# Tuning an antibody against the Homer1 WH1 domain

The target is the WH1 domain of human Homer protein homolog 1: MGEQPIFSTRAHVFQIDPNTKKNWVPTSKHAVTVSYFYDSTRNVYRIISLDGSKAIINSTITPNMTFTKTSQKFGQWADSRANTVYGLGFSSEHHLSKFAEKFQEFKEAA

The starting antibody Fv, numbered sequentially along its heavy chain (HC) and its light chain (LC), is: VH: QVQLVQSGAEVKKPGASVKVSCKASGYIILVSNVNWMRQAPGQGLEWMGWIFHYIGEITYADKFQGRVTFTLDTSISTAYMELSRLRSDDTAVYYCARLVMLYVSLDYWGQGTLVTVSS VL: DVVMTQSPLSLPVTLGQPASISCRSSQSLLANDGNNRLHWYLQKPGQSPQLLIYLASNRDSGVPDRFSGSGSGTDFTLKISRVEAEDVGVYYCMQSTQTPYTFGQGTKLEIK

Folding the sequences together gives this model.
Amino acid sequence: MGEQPIFSTRAHVFQIDPNTKKNWVPTSKHAVTVSYFYDSTRNVYRIISLDGSKAIINSTITPNMTFTKTSQKFGQWADSRANTVYGLGFSSEHHLSKFAEKFQEFKEAA
Amino acid sequence: QVQLVQSGAEVKKPGASVKVSCKASGYIILVSNVNWMRQAPGQGLEWMGWIFHYIGEITYADKFQGRVTFTLDTSISTAYMELSRLRSDDTAVYYCARLVMLYVSLDYWGQGTLVTVSS
Amino acid sequence: DVVMTQSPLSLPVTLGQPASISCRSSQSLLANDGNNRLHWYLQKPGQSPQLLIYLASNRDSGVPDRFSGSGSGTDFTLKISRVEAEDVGVYYCMQSTQTPYTFGQGTKLEIK
């Protein structure tokens, strides 16, 4: 039994380098699927991305999170439970904006 | 140690083009956002745009759209800015700088390249 | 475009005395993450600009603690508690909330 994504897109995935806290480290070589899910067991929204069998994003959206655009194709959010900042690079400004709209939508529903 | 080392000064005639290089060391330029600025003699700083090669993002300030091209050669860790159809008011020191995407700030700057456009 | 206005444009200061530079923006620089995308740079004579303060109030690595930044929204201040000879140069504020990124006109600090 698997959850179905509520919304999916494709992006390059990054995490902040924990040592410098300035450099982005790509966690995928290519654009990968990044999806929003509803976790009915915990009644929370999640952002999940897999590279093969490895979860390169497993982030629970909380009311204190924000998705912030830092360029026309790049955005980021901090996840204190994962102790990281995730970065996403999209193929277009439209895809970035759509992801940001969904982030806000699901943040408000939480 | 992060460094950005730019090519040497250039003298050009109006109508020519110039290509300024910016060689990075101490970090991986491929996954970095490189910005370009210029400063006319005795004047302030003017942003020209950026290249974020890894995600295919290139942005030019409207003022330079159609005359400027940013490229990156990852094999030699070098960014390039080419400005065409030069005019005398393009005389300036041109800078490359690294954008820290997390803060959207320019933390390391090249030493600058003087481009003089005169008849 | 976001217009950045600095004052004063010329700032003569006696060594050891405090200095204060104002920067105002035509639009709020507050991003949705709570950060103000306002940065301060120093361009010493004959040198390229160097980052002093990022996100309004954070000192870059290696910047002396006599430099401090404050402000929010549209109104920002850089303070130097005790001016030293090495602080001579032109100070710029820069906004990075939207493209084109824009700089203030610069404040030339010099020892009188």
């Amino acid at each position: 039994m698997g959850e179905q994504p509520i919304f999916s897109t494709r992006a390059h995935v990054f995490q902040i380098d924990p040592n410098t806290k300035k450099n982005w480290v790509p966690t995928s070589k290519h654009a990968v699927t990044v999806s929003y899910f509803y976790d009915s067991t915990r009644n929370v929204y999640r952002i999940i991305s897999l590279d093969g069998s490895k979860a390169i994003i497993n982030s629970t959206i909380t009311p204190n999170m924000t998705f912030t655009k830092t360029s026309q194709k790049f955005g980021q959010w901090a996840d204190s439970r994962a102790n990281t900042v995730y970065g996403l690079g999209f193929s277009s400004e439209h895809h970035l904006s759509k992801f940001a709209e969904k982030f806000q939508e699901f943040k408000e529903a939480a | 140690q992060v460094q950005l080392v730019q090519s040497g000064a250039e003298v050009k005639k109006p109508g020519a083009s110039v290509k300024v290089s910016c060689k990075a060391s101490g970090y991986i330029i491929l996954v970095s956002n490189v910005n370009w600025m210029r400063q006319a003699p005795g004047q302030g700083l003017e942003w020209m745009g950026w290249i974020f090669h890894y995600i295919g993002e290139i942005t030019y300030a409207d003022k330079f759209q159609g005359r400027v091209t940013f490229t990156l050669d990852t094999s030699i860790s070098t960014a390039y800015m080419e400005l065409s159809r030069l005019r005398s008011d393009d005389t300036a020191v041109y800078y490359c700088a690294r954008l820290v995407m997390l803060y959207v700030s320019l933390d390391y700057w090249g030493q600058g390249t003087l481009v003089t456009v005169s008849s | 475009d976001v217009v950045m206005t600095q004052s004063p444009l010329s700032l003569p200061v006696t060594l050891g005395q405090p200095a204060s530079i104002s920067c105002r923006s035509s639009q709020s620089l507050l991003a949705n993450d709570g950060n103000n995308r306002l940065h301060w740079y120093l361009q010493k004579p004959g040198q390229s600009p160097q980052l002093l303060i990022y996100l309004a109030s954070n000192r870059d690595s290696g910047v002396p603690d006599r430099f401090s930044g404050s402000g929010s929204g549209t109104d920002f201040t850089l303070k130097i508690s005790r001016v030293e000879a090495e602080d001579v140069g032109v100070y710029y504020c820069m906004q990075s909330t939207q493209t084109p990124y824009t700089f203030g006109q610069g404040t030339k600090l010099e020892i009188k």

Nothing here has been measured in the lab, so all structures and effects on binding are a model's predictions.

## Mutant 1

The first mutant combines HC I55Y, G56Q and E57W with LC R37I. HC Ile55 rests against target Phe14, Lys73, Phe74 and Gly89. HC Gly56 and Glu57 hydrogen-bond to the target's Ser71–Lys73 loop, and LC Arg37 to its Lys69 backbone.

The set is strongly disfavored by the calculation. No reliable binding pose emerges, perhaps because three larger residues in a row crowd the loop.

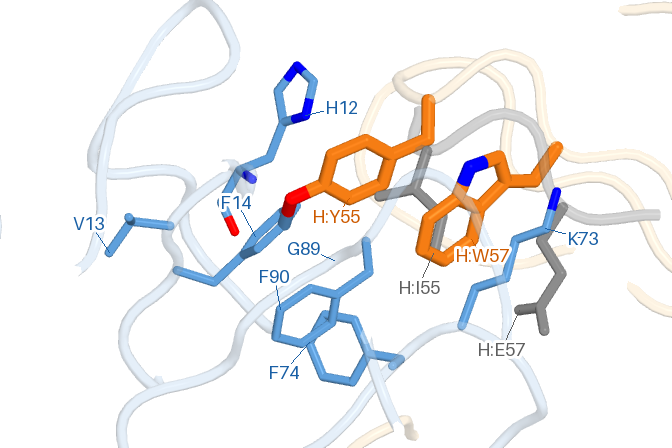
HC I55Y and E57W near target Phe14, Lys73 and Phe74, with old side chains gray, new ones orange and target residues blue. In every panel, a dashed line is a polar contact in that particular model; the description keeps to bonds found in a majority of the models.

## Mutant 2

HC E57Q, V100W and D107Q come with LC D33L. HC Glu57 holds the target's Ser71–Lys73 loop, HC Val100 touches target Lys22, and HC Asp107 forms a salt bridge with that lysine. LC Asp33 meets target Thr68.

This mutant ranks far worse and cannot be placed with confidence. Removing acids near target lysines may contribute, as may the bulky tryptophan.

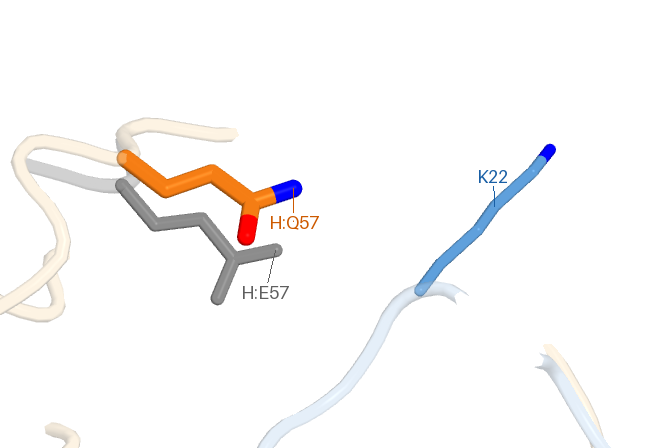
HC E57Q and target Lys22, with the earlier binder overlaid on the new pose.

## Mutant 3

LC R37D reverses the charge of the arginine that bonds to the target's Lys69 backbone.

The mutation is expected to hurt. Aspartate finds no lasting contact, probably because it is short and cannot donate a hydrogen bond. LC Asn32 also loses its bond to target Thr68.

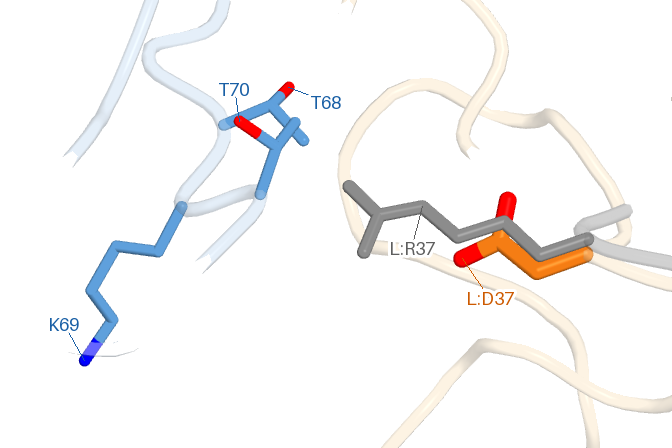
LC R37D beside target Thr68, Lys69 and Thr70.

## Mutant 4

LC N32S shortens an asparagine that hydrogen-bonds to the target's Thr68 and Phe67 backbone.

It is predicted to diminish binding. Serine only grazes this loop, suggesting that the two bonds need the reach of asparagine's amide.

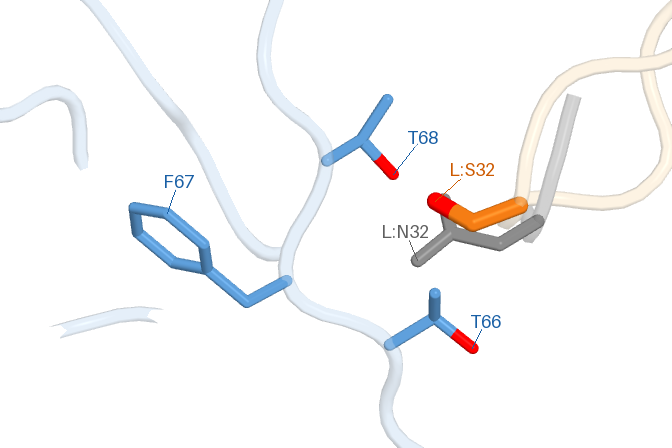
LC N32S beside target Thr66, Phe67 and Thr68.

## Mutant 5

LC R37W puts an aromatic ring in place of the arginine bonded to target Lys69.

It ranks slightly better and replaces the start as the working design. Tryptophan lies against target Thr68, and its broad surface may make up for the lost hydrogen bond in a way aspartate cannot.

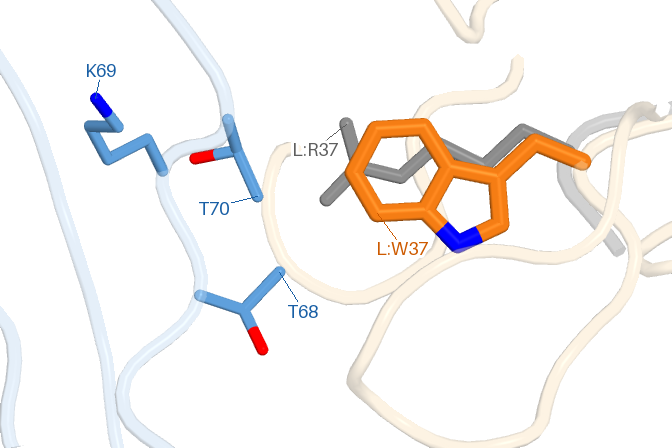
LC R37W beside target Thr68, Lys69 and Thr70.

## Mutant 6

HC M101I and Y103H join LC D33N and W37R. HC Met101 nestles against target Trp24, Thr70 and Phe74, while HC Tyr103 skims target Lys21 and Lys22. LC Trp37 contacts target Thr68, which LC Asp33 only brushes.

The combination is computed to be unfavorable. LC Asn33 and Arg37 both form hydrogen bonds, but HC Ile101 misses target Thr70. Its early branching may fit poorly, though this mutation is not tested alone.

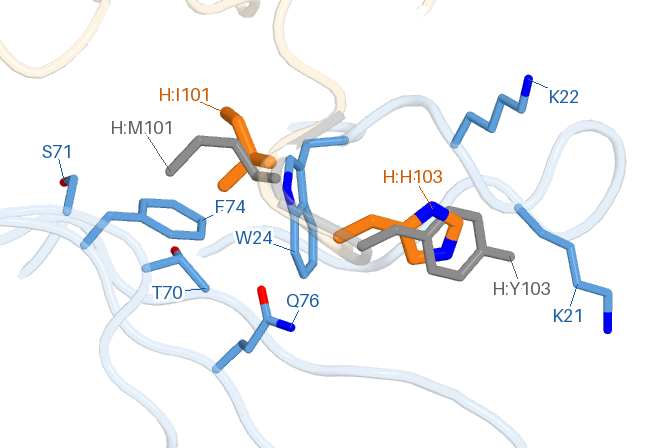
HC M101I and Y103H near target Lys22, Trp24, Thr70 and Phe74.

## Mutant 7

HC V31T swaps a methyl for a hydroxyl on a CDR-H1 residue touching target Pro26.

The change is predicted to boost binding and enters the working design. Threonine keeps that contact, reaches target Phe14 and hydrogen-bonds to the target's Trp24 backbone. Adding a polar group while keeping valine's shape is the likely advantage.

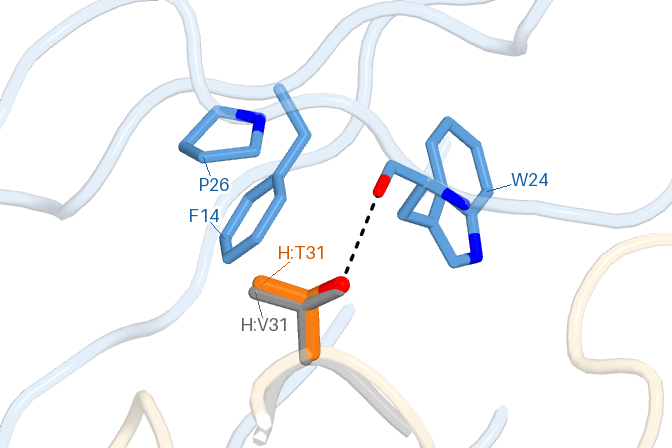
HC V31T beside target Phe14, Trp24 and Pro26.

## Mutant 8

HC L30E, M101L and Y103H accompany LC W37R. HC Leu30 has no stable contact, HC Met101 meets target Trp24, Thr70 and Phe74, and HC Tyr103 grazes target Lys22. LC Trp37 leans on target Thr68.

The calculation slightly favors this set, and all four mutations carry forward. Unlike isoleucine, HC Leu101 keeps all of methionine's partners. LC Arg37 regains its bond to target Lys69, while HC Thr31 loses its bond to target Trp24. No single mutation can take the credit.

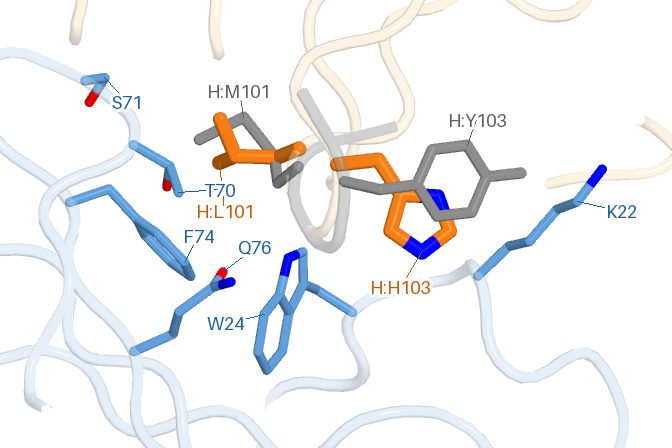
HC M101L and Y103H near target Lys22, Trp24, Thr70 and Phe74.

## Mutant 9

HC T31L and G56E are paired with LC D33H and R37Q. HC Thr31 touches target Pro26, HC Gly56 brushes target Lys73, and the two LC residues line the target's Thr68–Thr70 stretch.

The mutant ranks worse. The first three positions keep their partners, but LC Gln37 falls out of contact, one plausible source of the loss.

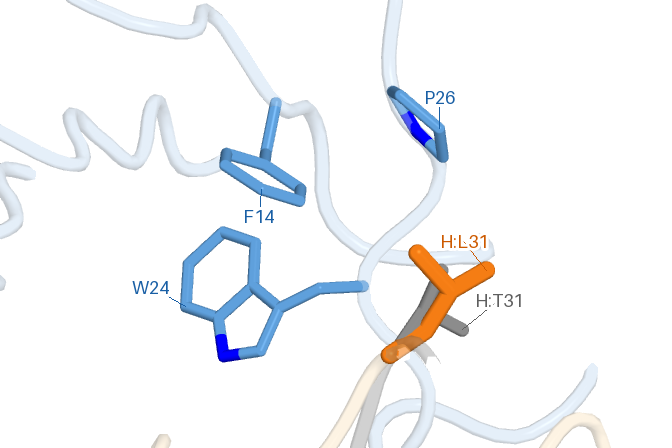
HC T31L beside target Phe14, Trp24 and Pro26.

## Mutant 10

HC Y54W enlarges a CDR-H2 ring that covers the target's His12, Phe14 and Pro26 and bonds to its Ser28 backbone.

Predicted binding is about the same, so tyrosine stays. Tryptophan covers the same patch and trades the hydrogen bond for contact with target Lys29, suggesting that aromatic surface matters most here.

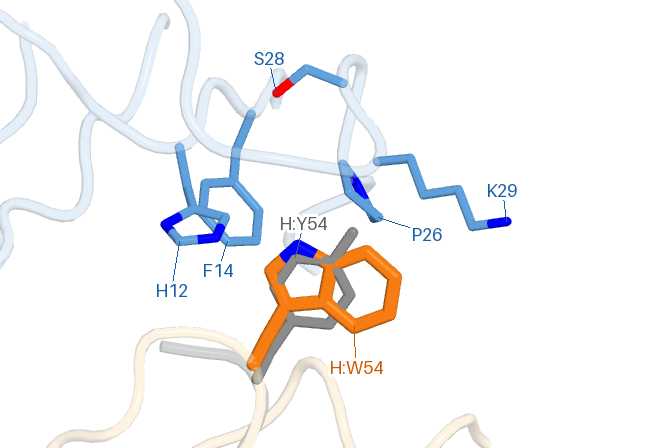
HC Y54W among target His12, Phe14, Pro26, Ser28 and Lys29.

## Mutant 11

This mutant carries HC I28T, T31V, L101M and S105Y. HC Ile28 and Ser105 lack steady partners, HC Thr31 meets target Pro26, and HC Leu101 sits against target Trp24, Thr70 and Phe74.

It ranks about level and is not kept. Valine and methionine preserve those contacts, and HC Tyr105 just reaches target Lys22, which loses its salt bridge to LC Asp60. Small effects may cancel.

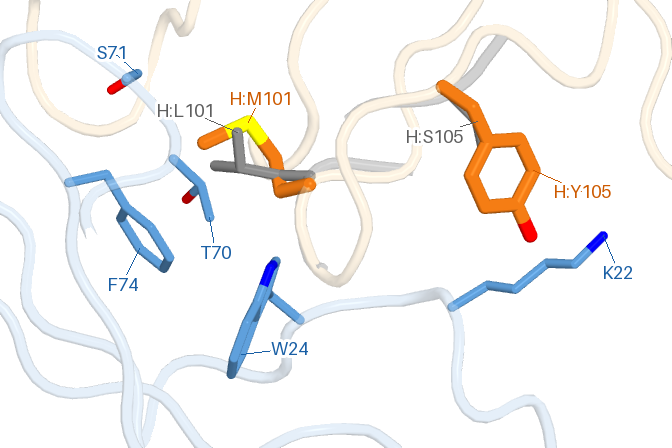
HC L101M and S105Y near target Lys22, Trp24 and Phe74.

## Mutant 12

HC I55E, V100E and D107E install three glutamates. HC Ile55 occupies the patch around target Phe14 and Phe74, while HC Val100 and Asp107 flank target Lys22.

Together they are expected to hurt badly, and the model finds no dependable pose. Burying a charge against aromatic rings is a likely cost, and clustering acids around one lysine may be another.

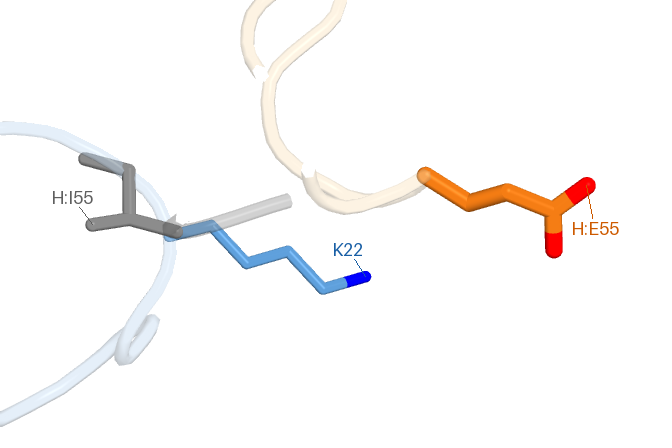
HC I55E and target Lys22, with the earlier binder overlaid on the new pose.

## Mutant 13

HC N33P comes with LC D60E and Y101H. HC Asn33 has no regular target partner, LC Asp60 forms a salt bridge with target Lys22, and LC Tyr101 skims target Thr70.

The trio is computed to be slightly favorable and joins the working design. LC Glu60 keeps the bridge, and neither of the other new residues holds a contact. The contacts do not explain the gain.

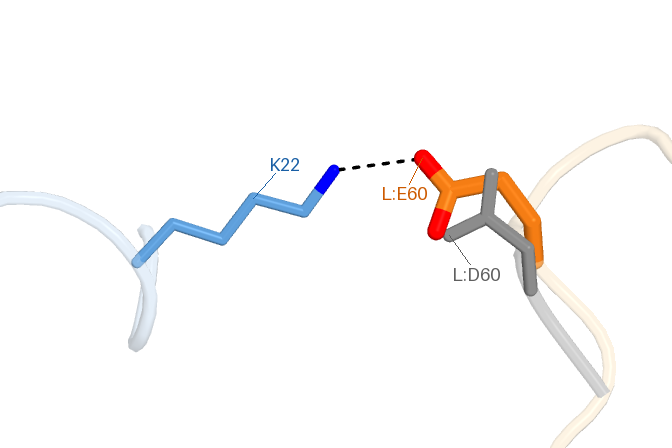
LC D60E beside target Lys22.

## Mutant 14

HC Y54I, R98Q and L101F are combined with LC R37S. HC Tyr54 covers target His12, Phe14 and Pro26, and HC Leu101 meets target Trp24, Thr70 and Phe74. HC Arg98 and LC Arg37 bond to target Asn23 and Lys69, respectively.

Binding is predicted to diminish sharply. HC Gln98 keeps its bond and HC Phe101 adds contacts, but HC Ile54 retains only target Phe14 and LC Ser37 disengages. Those losses may outweigh the additions.

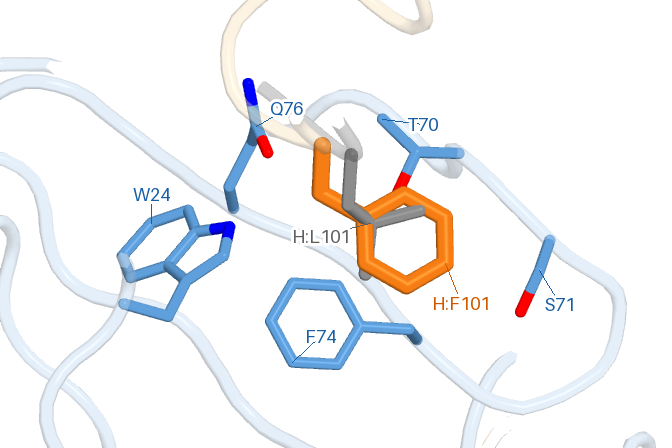
HC L101F among target Trp24, Thr70, Ser71, Phe74 and Gln76.

## Mutant 15

LC E60D shortens the acid paired with target Lys22.

The calculation is essentially indifferent, and glutamate stays. Aspartate makes the same salt bridge, so either length seems to serve. This hints that the small gain in mutant 13 comes from its other mutations.

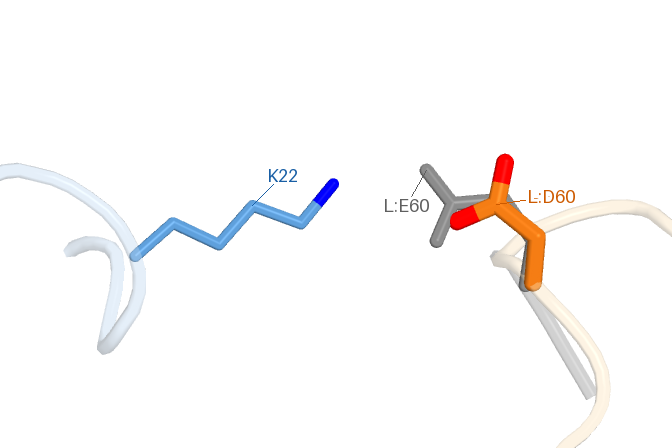
LC E60D beside target Lys22.

## Mutant 16

HC Y54V and L102V join LC E60Q. HC Tyr54 spans target His12, Phe14 and Pro26, HC Leu102 touches target Ile16 and bonds through its backbone to target Gln76, and LC Glu60 pairs with target Lys22.

The set is disfavored by the calculation. HC Val102 keeps both contacts, but HC Val54 reaches only target Phe14. LC Gln60 hydrogen-bonds to target Lys22, which loses both its salt bridges. Lost ring contacts and lost charge pairing could each contribute.

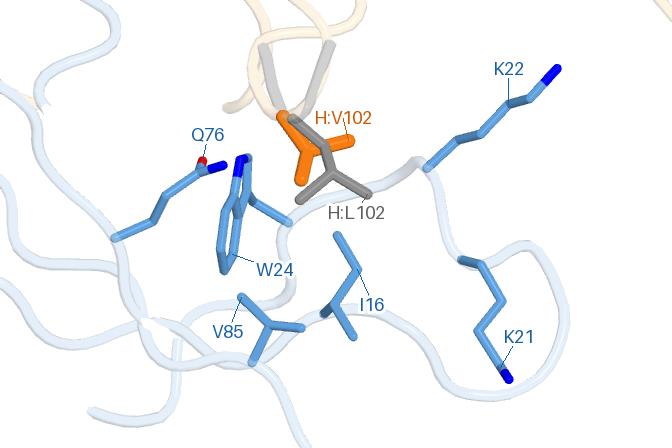
HC L102V near target Ile16, Lys22, Trp24 and Gln76.

## Mutant 17

LC D33A trims an aspartate resting on target Thr68.

The effect is computed to be roughly neutral, leaving the working design unchanged. Alanine only brushes target Thr66 and Thr68, so the aspartate's contact probably contributes little.

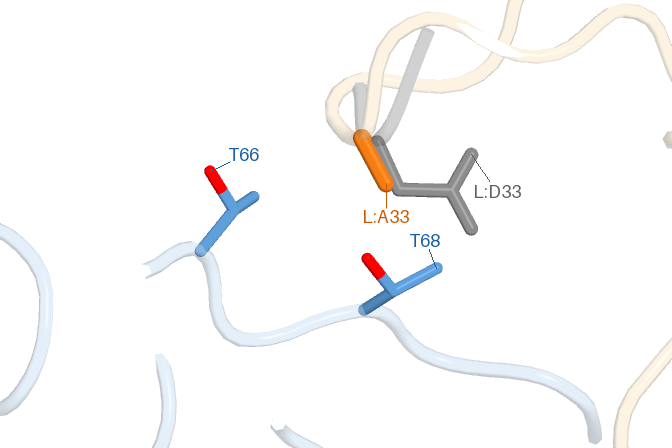
LC D33A beside target Thr66 and Thr68.

## Mutant 18

HC W50L, Y54E and V100D accompany LC N32Y. The three HC residues touch the target's Ser71, Phe14 patch and Lys22, respectively, while LC Asn32 bonds to target Phe67 and Thr68.

The combination ranks worse. HC Leu50 loses contact, HC Glu54 keeps only target Phe14, and HC Asp100 and LC Tyr32 merely graze the surface. The cost is probably spread over several sites.

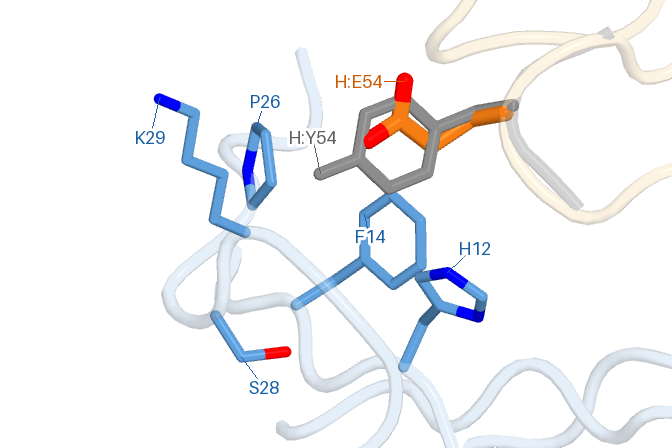
HC Y54E near target His12, Phe14, Pro26 and Ser28.

## Mutant 19

HC W50S and I55T come with LC N32L. HC Trp50 leans on target Ser71, HC Ile55 on target His12, Phe14, Lys73, Phe74 and Gly89, and LC Asn32 bonds to target Phe67 and Thr68.

These mutations are expected to hurt. HC Ser50 makes no lasting contact, HC Thr55 loses the aromatic partners, and LC Leu32 cannot form the amide's bonds. Both thinner packing and missing hydrogen bonds are plausible causes.

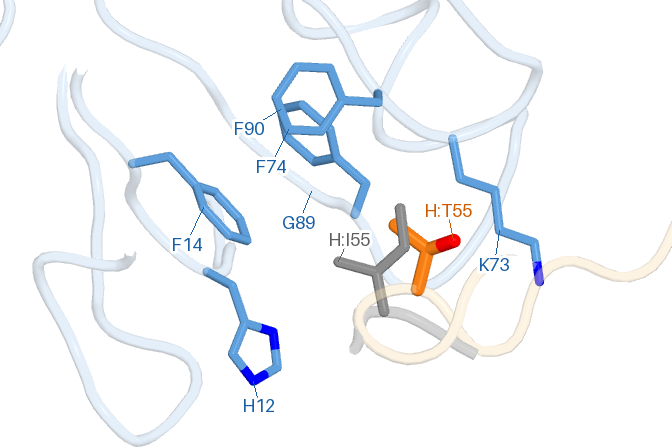
HC I55T among target His12, Phe14, Lys73, Phe74 and Gly89.

## What this target wants from a binder

Mutant 13 is the best design overall, ranking far better than the start with a confidently predicted interface. It carries HC L30E, V31T, N33P, M101L and Y103H, plus LC D60E and Y101H.

Its sequence is: VH: QVQLVQSGAEVKKPGASVKVSCKASGYIIETSPVNWMRQAPGQGLEWMGWIFHYIGEITYADKFQGRVTFTLDTSISTAYMELSRLRSDDTAVYYCARLVLLHVSLDYWGQGTLVTVSS VL: DVVMTQSPLSLPVTLGQPASISCRSSQSLLANDGNNRLHWYLQKPGQSPQLLIYLASNRESGVPDRFSGSGSGTDFTLKISRVEAEDVGVYYCMQSTQTPHTFGQGTKLEIK

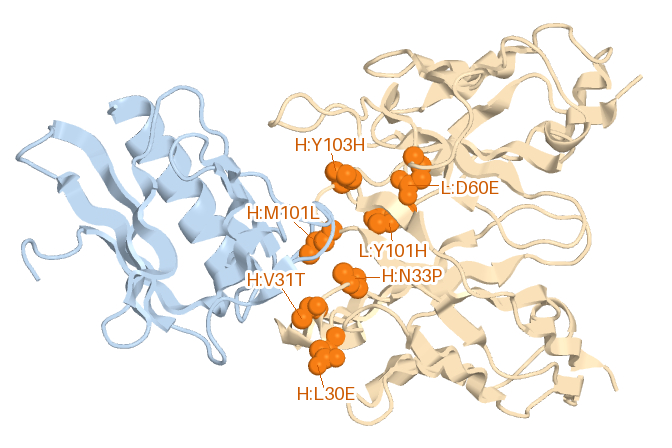
The final complex, with the target pale blue, the binder pale orange and side chains that differ from the start as orange spheres.

The predictions favor hydrophobic cover over the target's Phe14, Trp24 and Phe74: tyrosine or tryptophan at HC 54, isoleucine at HC 55, and leucine or methionine at HC 101. Beside target Pro26, threonine at HC 31 gives the clearest gain from a single mutation, although its hydrogen bond does not always persist.

Along the target's Thr66–Lys73 loop, they favor asparagine at LC 32, a far-reaching arginine or tryptophan at LC 37, and keeping HC Trp50, Gly56 and Glu57. Target Lys22 is best matched by HC Asp107 and either acid at LC 60, while LC 33 tolerates alanine.

The predictions argue against serine at LC 32 and aspartate at LC 37. With less certainty, because those mutations come in groups, they also discourage losing the ring at HC 54, placing polar or bulky residues at HC 55, and neutralizing the acids around target Lys22.